# Nanobody mutations against a RelE/StbE toxin

The target is a bacterial RelE/StbE replicon stabilization toxin.

Target sequence: MSYELAFLDEALKEWRKLDSTMRDQFKAKLAERLENPNIPSARLHGAKERYKIKLRSAGYRLVYEVRDLELLVLVVAVGKRERNEIYKTAARRKAD

Starting nanobody, numbered sequentially rather than by an antibody scheme: EVQLVESGGGLVQAGGSLRLSCVASGIGFVPYRMAWYRQPPGNERDWVATIINRITNYADSVKGRFTVSRDNAKNTLYLQMNSLEPEDTATYYCWDELDQIWGQGTLVTVSS

Predicted starting complex, target first:
Amino acid sequence: MSYELAFLDEALKEWRKLDSTMRDQFKAKLAERLENPNIPSARLHGAKERYKIKLRSAGYRLVYEVRDLELLVLVVAVGKRERNEIYKTAARRKAD
Amino acid sequence: EVQLVESGGGLVQAGGSLRLSCVASGIGFVPYRMAWYRQPPGNERDWVATIINRITNYADSVKGRFTVSRDNAKNTLYLQMNSLEPEDTATYYCWDELDQIWGQGTLVTVSS
């Protein structure tokens, strides 16, 4: 059962700033997560239904929220993991 | 890498219809936000229509005449163009937001 992908507007702006290598790597990971997005090891501490994707070779992170009733994976933030700024940014963003 | 190929353009009389197709190919294509743009001769590229999942939006100039749709099983985006006017003459381009890529375009000419 495949989930649909969506982005918060702020996250899409961050996505547009990525170079093509980063976008390709994140897309490959997202394609896997859309088939099975509730990965326990990727879950963010203190935030139910929010998960992270890490790129193997870079300090980049993508945070997404899973809405199981809507079968939706919602990207909340994309950016470098510089002293956890990406996770603080994601925590300030409310999914509507 | 993902590639977009448009087809279906051609010469049509005013009042006529055309259906454009945009086929996405390549490893890693994930459908999300896709759009149609058009570039009239000697002008800048203008937005025509966007599809985000099931939600569609249209430029005022084409609303009610054009319909964007997609078939995710075929990785194909469509633009159904009805009641064509000479002002619709342009090269039509497909855009994929996630890959930040354009197709090569398909020319639509609407004659009076």

All structures and effects described here are computed predictions, not experimental measurements.

## The surface around target L5 and K27

Q: In the binder's CDR1, V30 only grazes target L5, K27, A31 and L34. How would you characterise the binding outcome of V30I?

A: Predicted binding is greatly improved, and this variant becomes the parent sequence. I30 packs against target L5, K27 and A31. Its extra carbon probably fills space between the strand and helix that valine leaves open.

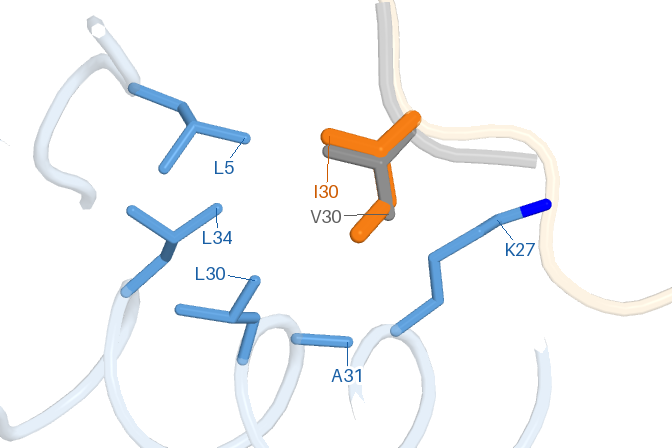
V30I beside target L5, K27, A31 and L34, with the old side chain gray, the new one orange and target residues blue. These views use one predicted model apiece and draw its polar contacts as dashes; a bond that most other predictions lack is treated as absent in the text.

Q: Binder I30 rests on target L5, K27 and A31. In CDR3, L98 contacts target L5, F7, W15 and K27, and its backbone hydrogen-bonds to W15. What happens to binding in the I30V/L98F variant?

A: Predicted binding falls sharply, so the parent sequence stays. The model cannot place this binder reliably. Returning to valine undoes the previous gain, and phenylalanine may be too bulky at 98, though its effect is not isolated.

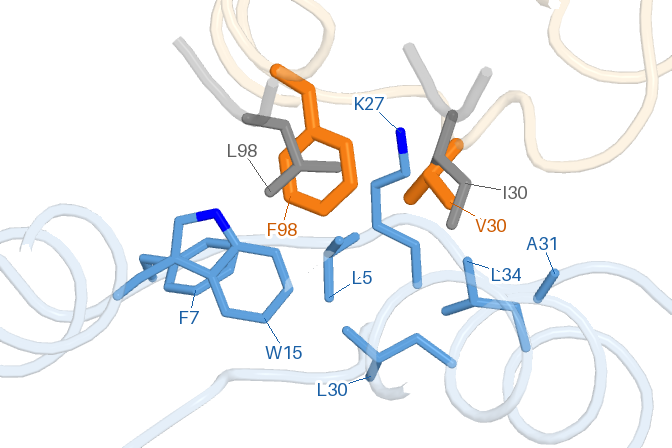
I30V and L98F near target L5, F7, W15, K27 and A31.

## The loops facing target L12 and R16

Q: Binder F29 brushes target K27, while E97 lies against target L12 and forms a salt bridge with R16. Does F29D/E97Y favour or disfavour binding?

A: It is predicted to disfavour binding and is dropped. D29 remains peripheral, and Y97 only skims target L12 and W15. Binder I30 gains contact with target L30, but G28 and Y32 lose hydrogen bonds. Losing the salt bridge plausibly contributes, although either mutation could be responsible.

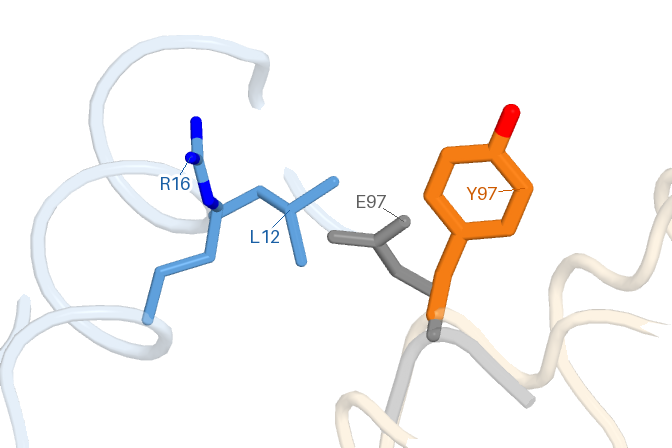
E97Y with target L12 and R16.

Q: In CDR1, Y32 covers target L5, A6, F7 and L12 and hydrogen-bonds to the F7 backbone. How would you describe the outcome of Y32F?

A: Predicted binding is essentially unchanged, and the parent sequence keeps tyrosine. F32 still covers target A6, F7 and L12. Its hydrogen bond is gone, as is the one between binder N53 and target L5, which suggests that the ring matters more than the hydroxyl.

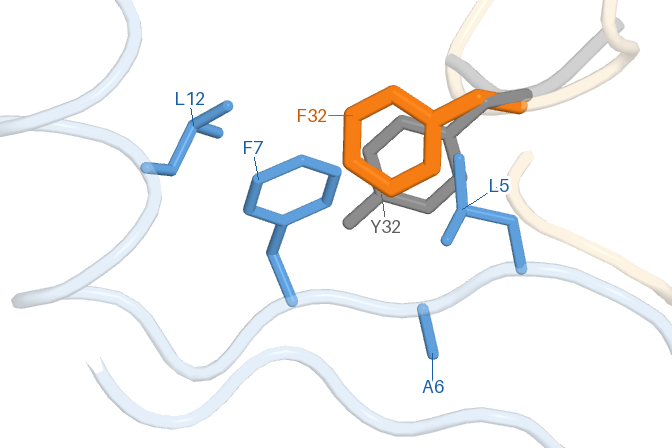
Y32F against target L5, A6, F7 and L12.

Q: Binder E97 touches target L12 and pairs with R16. What happens to binding with E97S alone?

A: It is predicted to go down, so E97 stays. Serine hardly reaches target R16, and binder L98 loses contact with target K27. A short, neutral side chain apparently cannot replace glutamate's reach and charge.

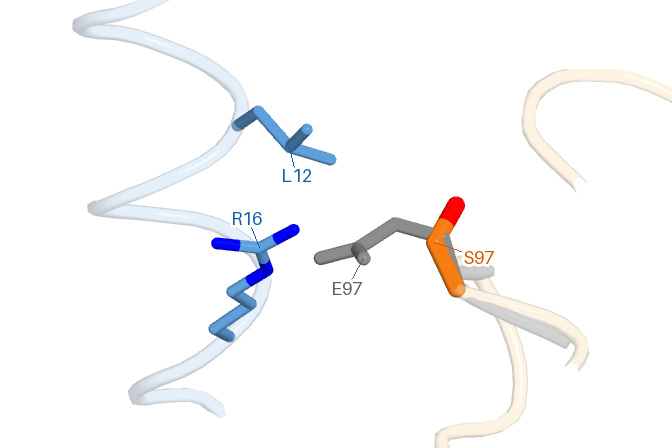
E97S near target L12 and R16.

Q: In CDR3, Q100 leans on target R23. Is Q100W favourable or unfavourable for binding?

A: It is unfavourable in the model and is not kept. W100 lies against target R16 instead, and binder L98 no longer packs against target K27. The large ring may disturb the loop more than its new contact can repay.

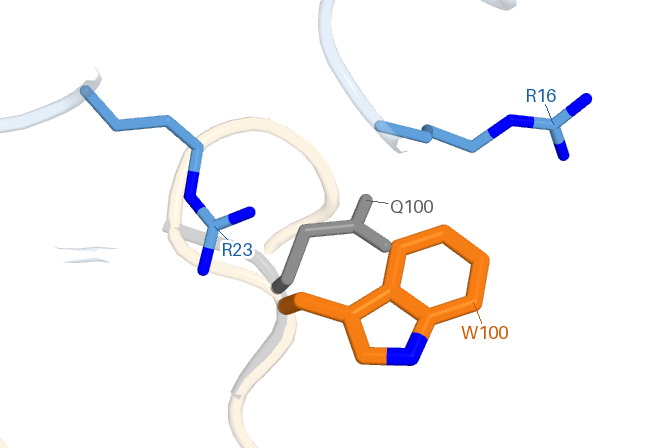
Q100W with target R16 and R23.

## CDR2 and the target strand

Q: In CDR2, N53 hydrogen-bonds to the backbone of target L5. How would you characterise the outcome of N53V?

A: Predicted binding is impaired, so asparagine stays. V53 makes only glancing contact with target E4 and L5, and binder Y32 loses its hydrogen bond to target F7. Valine's side chain cannot hydrogen-bond to the strand and seems to offer little packing in exchange.

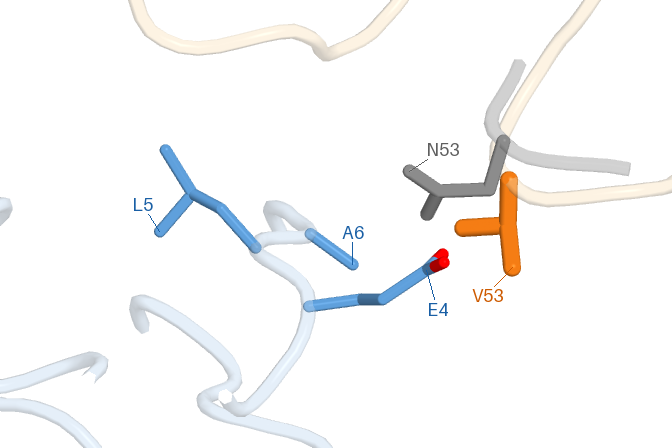
N53V beside target E4, L5 and A6.

Q: Binder Y32 covers target L5, A6, F7 and L12, and Y32 and N53 both hydrogen-bond to the strand's backbone. What happens to binding in the Y32G/N53L variant?

A: It likely stays put, by the model's estimate, and the parent sequence is retained. The pose shifts, however. G32 makes little contact, while L53 packs against target E4, L71 and L72 and hydrogen-bonds to E4 through its backbone. Binder P31 and R33 form backbone hydrogen bonds with target L5. These gains may offset the missing ring and the lost salt bridges from binder R54 and E97.

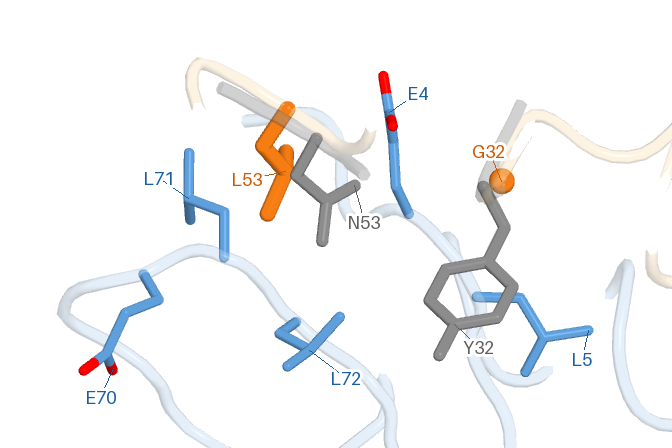
Y32G and N53L near target E4, L5, L71 and L72, with the old binder laid onto the new pose.

Q: Binder Y32 lies across target L5, A6, F7 and L12, and R54 forms a salt bridge with target E4. Does Y32K/R54S favour or disfavour binding?

A: It is predicted to disfavour binding strongly and is discarded. No dependable pose emerges. Lysine would bring charge onto a nonpolar patch, and serine cannot form the salt bridge, but their separate costs are unknown.

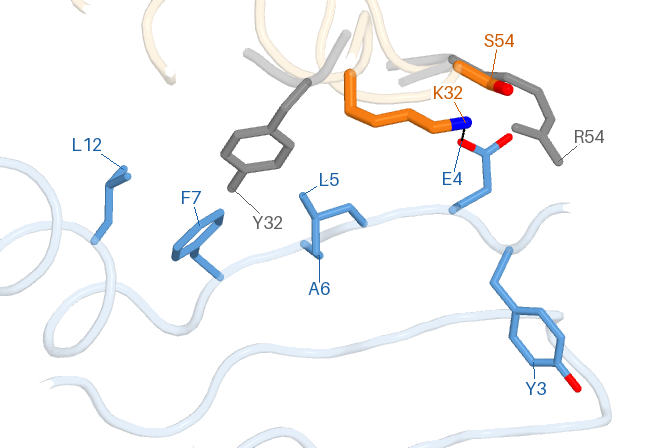
Y32K and R54S with target E4, L5, A6, F7 and L12.

Q: Binder N53 hydrogen-bonds to the target L5 backbone, and E97 contacts target L12 and R16. What is the binding outcome of N53H/E97Q?

A: Predicted binding is severely impaired, and neither mutation is kept. H53 packs against and hydrogen-bonds to target E4, while binder R54 loses its salt bridge to that residue. Q97 keeps the contact with target L12 but loses the bridge to R16. Giving up both charge pairs with little in return may explain the drop.

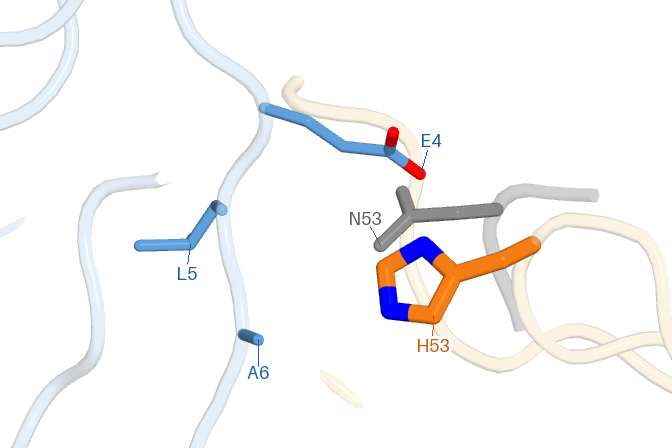
N53H beside target E4, L5 and A6.

## The helix carrying target D24 and K27

Q: In CDR3, D99 packs against target K27 and forms a salt bridge with it, but sits near the similarly charged target D24. What happens to binding with D99E?

A: It is expected to go down, so aspartate stays. E99 keeps the salt bridge and avoids target D24, but loses the packing against K27. Binder G28 and Y32 also lose their hydrogen bonds. The longer side chain may seat the loops less well, even with the same charge.

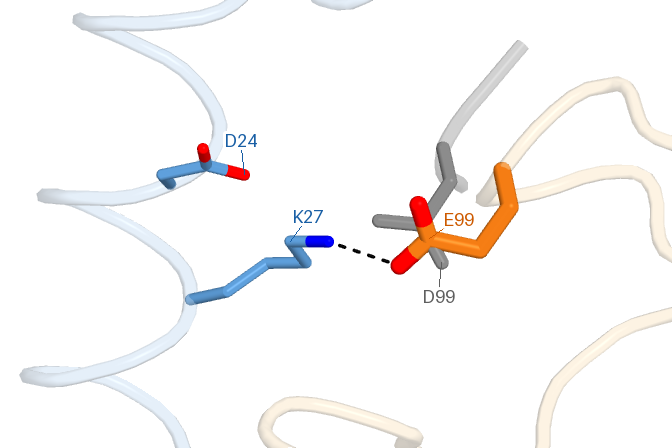
D99E with target D24 and K27.

Q: In CDR1, G28 meets the target only through a backbone hydrogen bond to K27. Does G28L help or hinder binding?

A: It is predicted to help, and the variant becomes the parent sequence. L28 keeps the hydrogen bond and adds packing against target D24, K27 and A28. Leucine probably covers helix surface that glycine leaves bare.

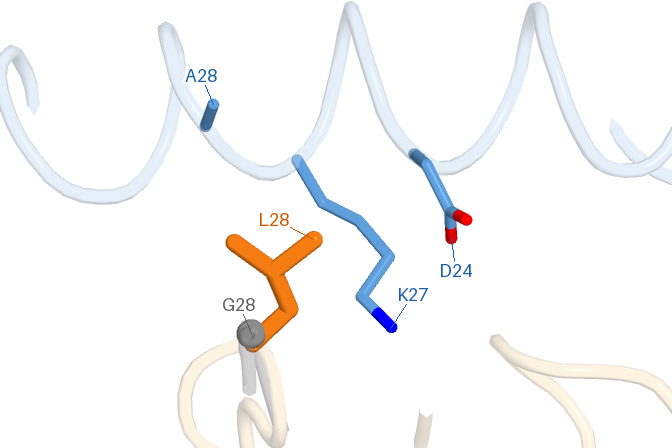
G28L against target D24, K27 and A28.

## The face between the strand and the helices

Q: Binder Y32 covers target L5, A6, F7 and L12, hydrogen-bonding to F7. Its neighbour R33 touches target L12 and lies near the positive target R16. How would you characterise the outcome of Y32F/R33Q?

A: Predicted binding is improved, and both mutations join the parent sequence. F32 packs against target A6, F7 and L12, while Q33 only brushes L12. Relief of repulsion from R16 is a plausible reason, since Y32F alone made little difference earlier. That was in a different parent sequence, however, and R33Q is not tested alone.

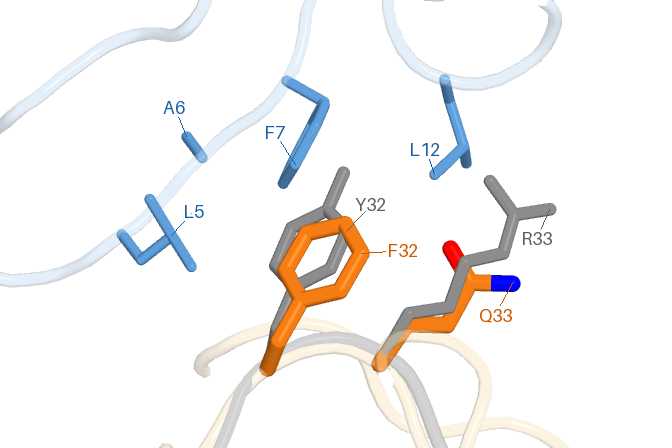
Y32F and R33Q near target L5, A6, F7 and L12.

Q: Binder L98 nestles among target L5, F7, W15 and K27, with a backbone hydrogen bond to W15. What happens to binding in the L98K variant?

A: Predicted binding drops steeply, so leucine stays. The model finds no convincing arrangement for the complex. Burying a positive charge among nonpolar residues, close to target K27, is probably costly.

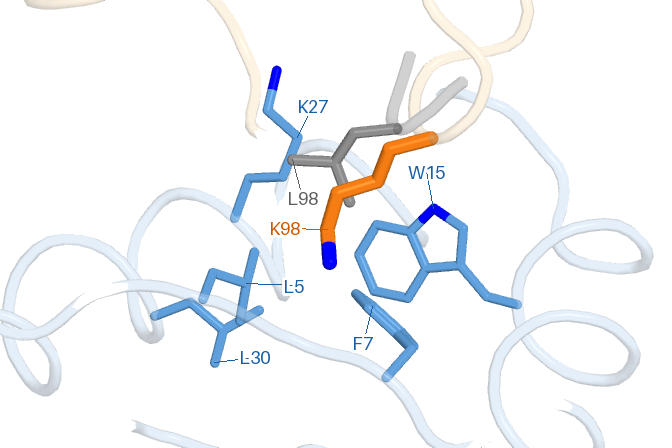
L98K with target L5, F7, W15 and K27, the variant laid onto the earlier design's pose.

Q: Binder I30 now contacts target L5, K27, A31 and L34. Does I30E favour or disfavour binding?

A: The prediction is strongly unfavourable, and I30 is retained. E30 makes no consistent contact, and binder F29 takes over the packing against target L5, K27 and A31. Binder L28 loses its hydrogen bond and its contacts with target D24 and A28. CDR1 seems to rearrange to keep the charge out of this hydrophobic site.

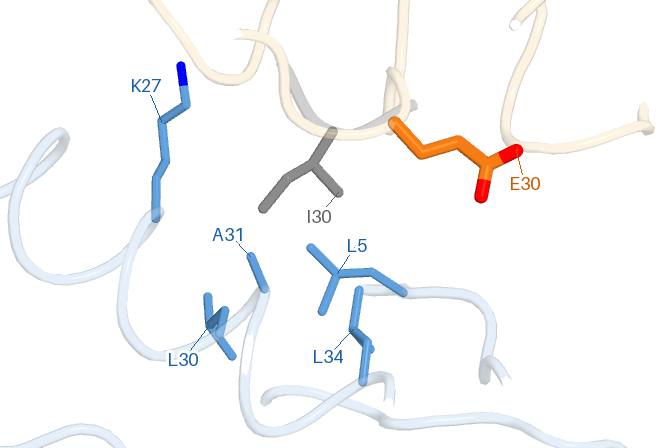
I30E near target L5, K27, A31 and L34.

Q: Binder F32 rests on target A6, F7 and L12, and N53 now packs against target E4. How would you describe the outcome of F32Y/N53T?

A: Predicted binding is impaired, so the parent sequence stands. Y32 regains its hydrogen bond to target F7, and binder R54 pairs with target E4. However, T53 has no stable contact, and binder L98 loses touch with target L5. The similarity of tyrosine and phenylalanine in the earlier variant points tentatively to N53T as the cause.

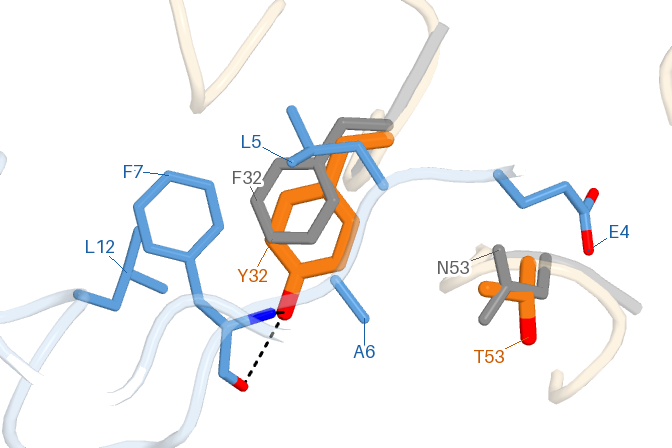
F32Y and N53T with target E4, L5, A6, F7 and L12.

## What this target wants from a binder

The best design carries G28L, V30I, Y32F and R33Q. It has a confidently modelled interface and is predicted to bind far better than the starting nanobody.

Final sequence: EVQLVESGGGLVQAGGSLRLSCVASGILFIPFQMAWYRQPPGNERDWVATIINRITNYADSVKGRFTVSRDNAKNTLYLQMNSLEPEDTATYYCWDELDQIWGQGTLVTVSS

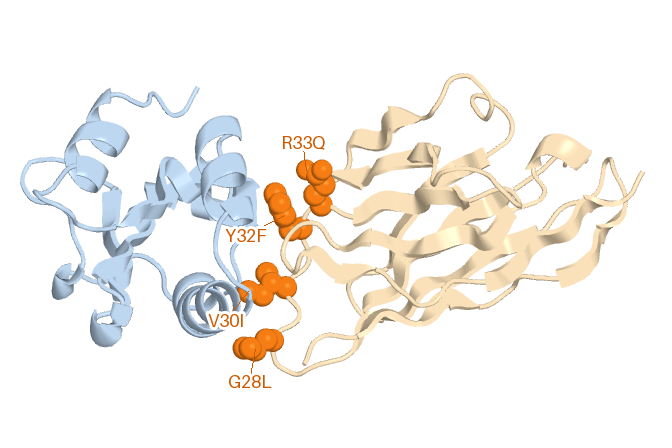
The final complex, with the target pale blue, the binder pale orange and the side chains that differ from the start as orange spheres.

The predictions favour well-fitted hydrophobic side chains at the centre of the interface. Binder I30 sits against target L5, K27, A31 and L34, and L98 against target L5, F7, W15 and K27. Leucine at binder position 28 extends this cover along the helix. An aromatic ring at 32 suits target A6, F7 and L12, with the hydroxyl apparently optional.

Around this centre, they favour glutamate at binder position 97 for target R16, and aspartate rather than glutamate at 99 for target K27. Q100 is preferred to tryptophan beside target R23, and neutral Q33 accompanies a gain near R16. N53 suits the target strand, with leucine matching it only alongside G32 in a shifted pose.

Above all, the predictions argue against charge at binder positions 30 and 98, and possibly 32. They also caution against extra bulk in CDR3 and against giving up its salt bridges without compensating contacts.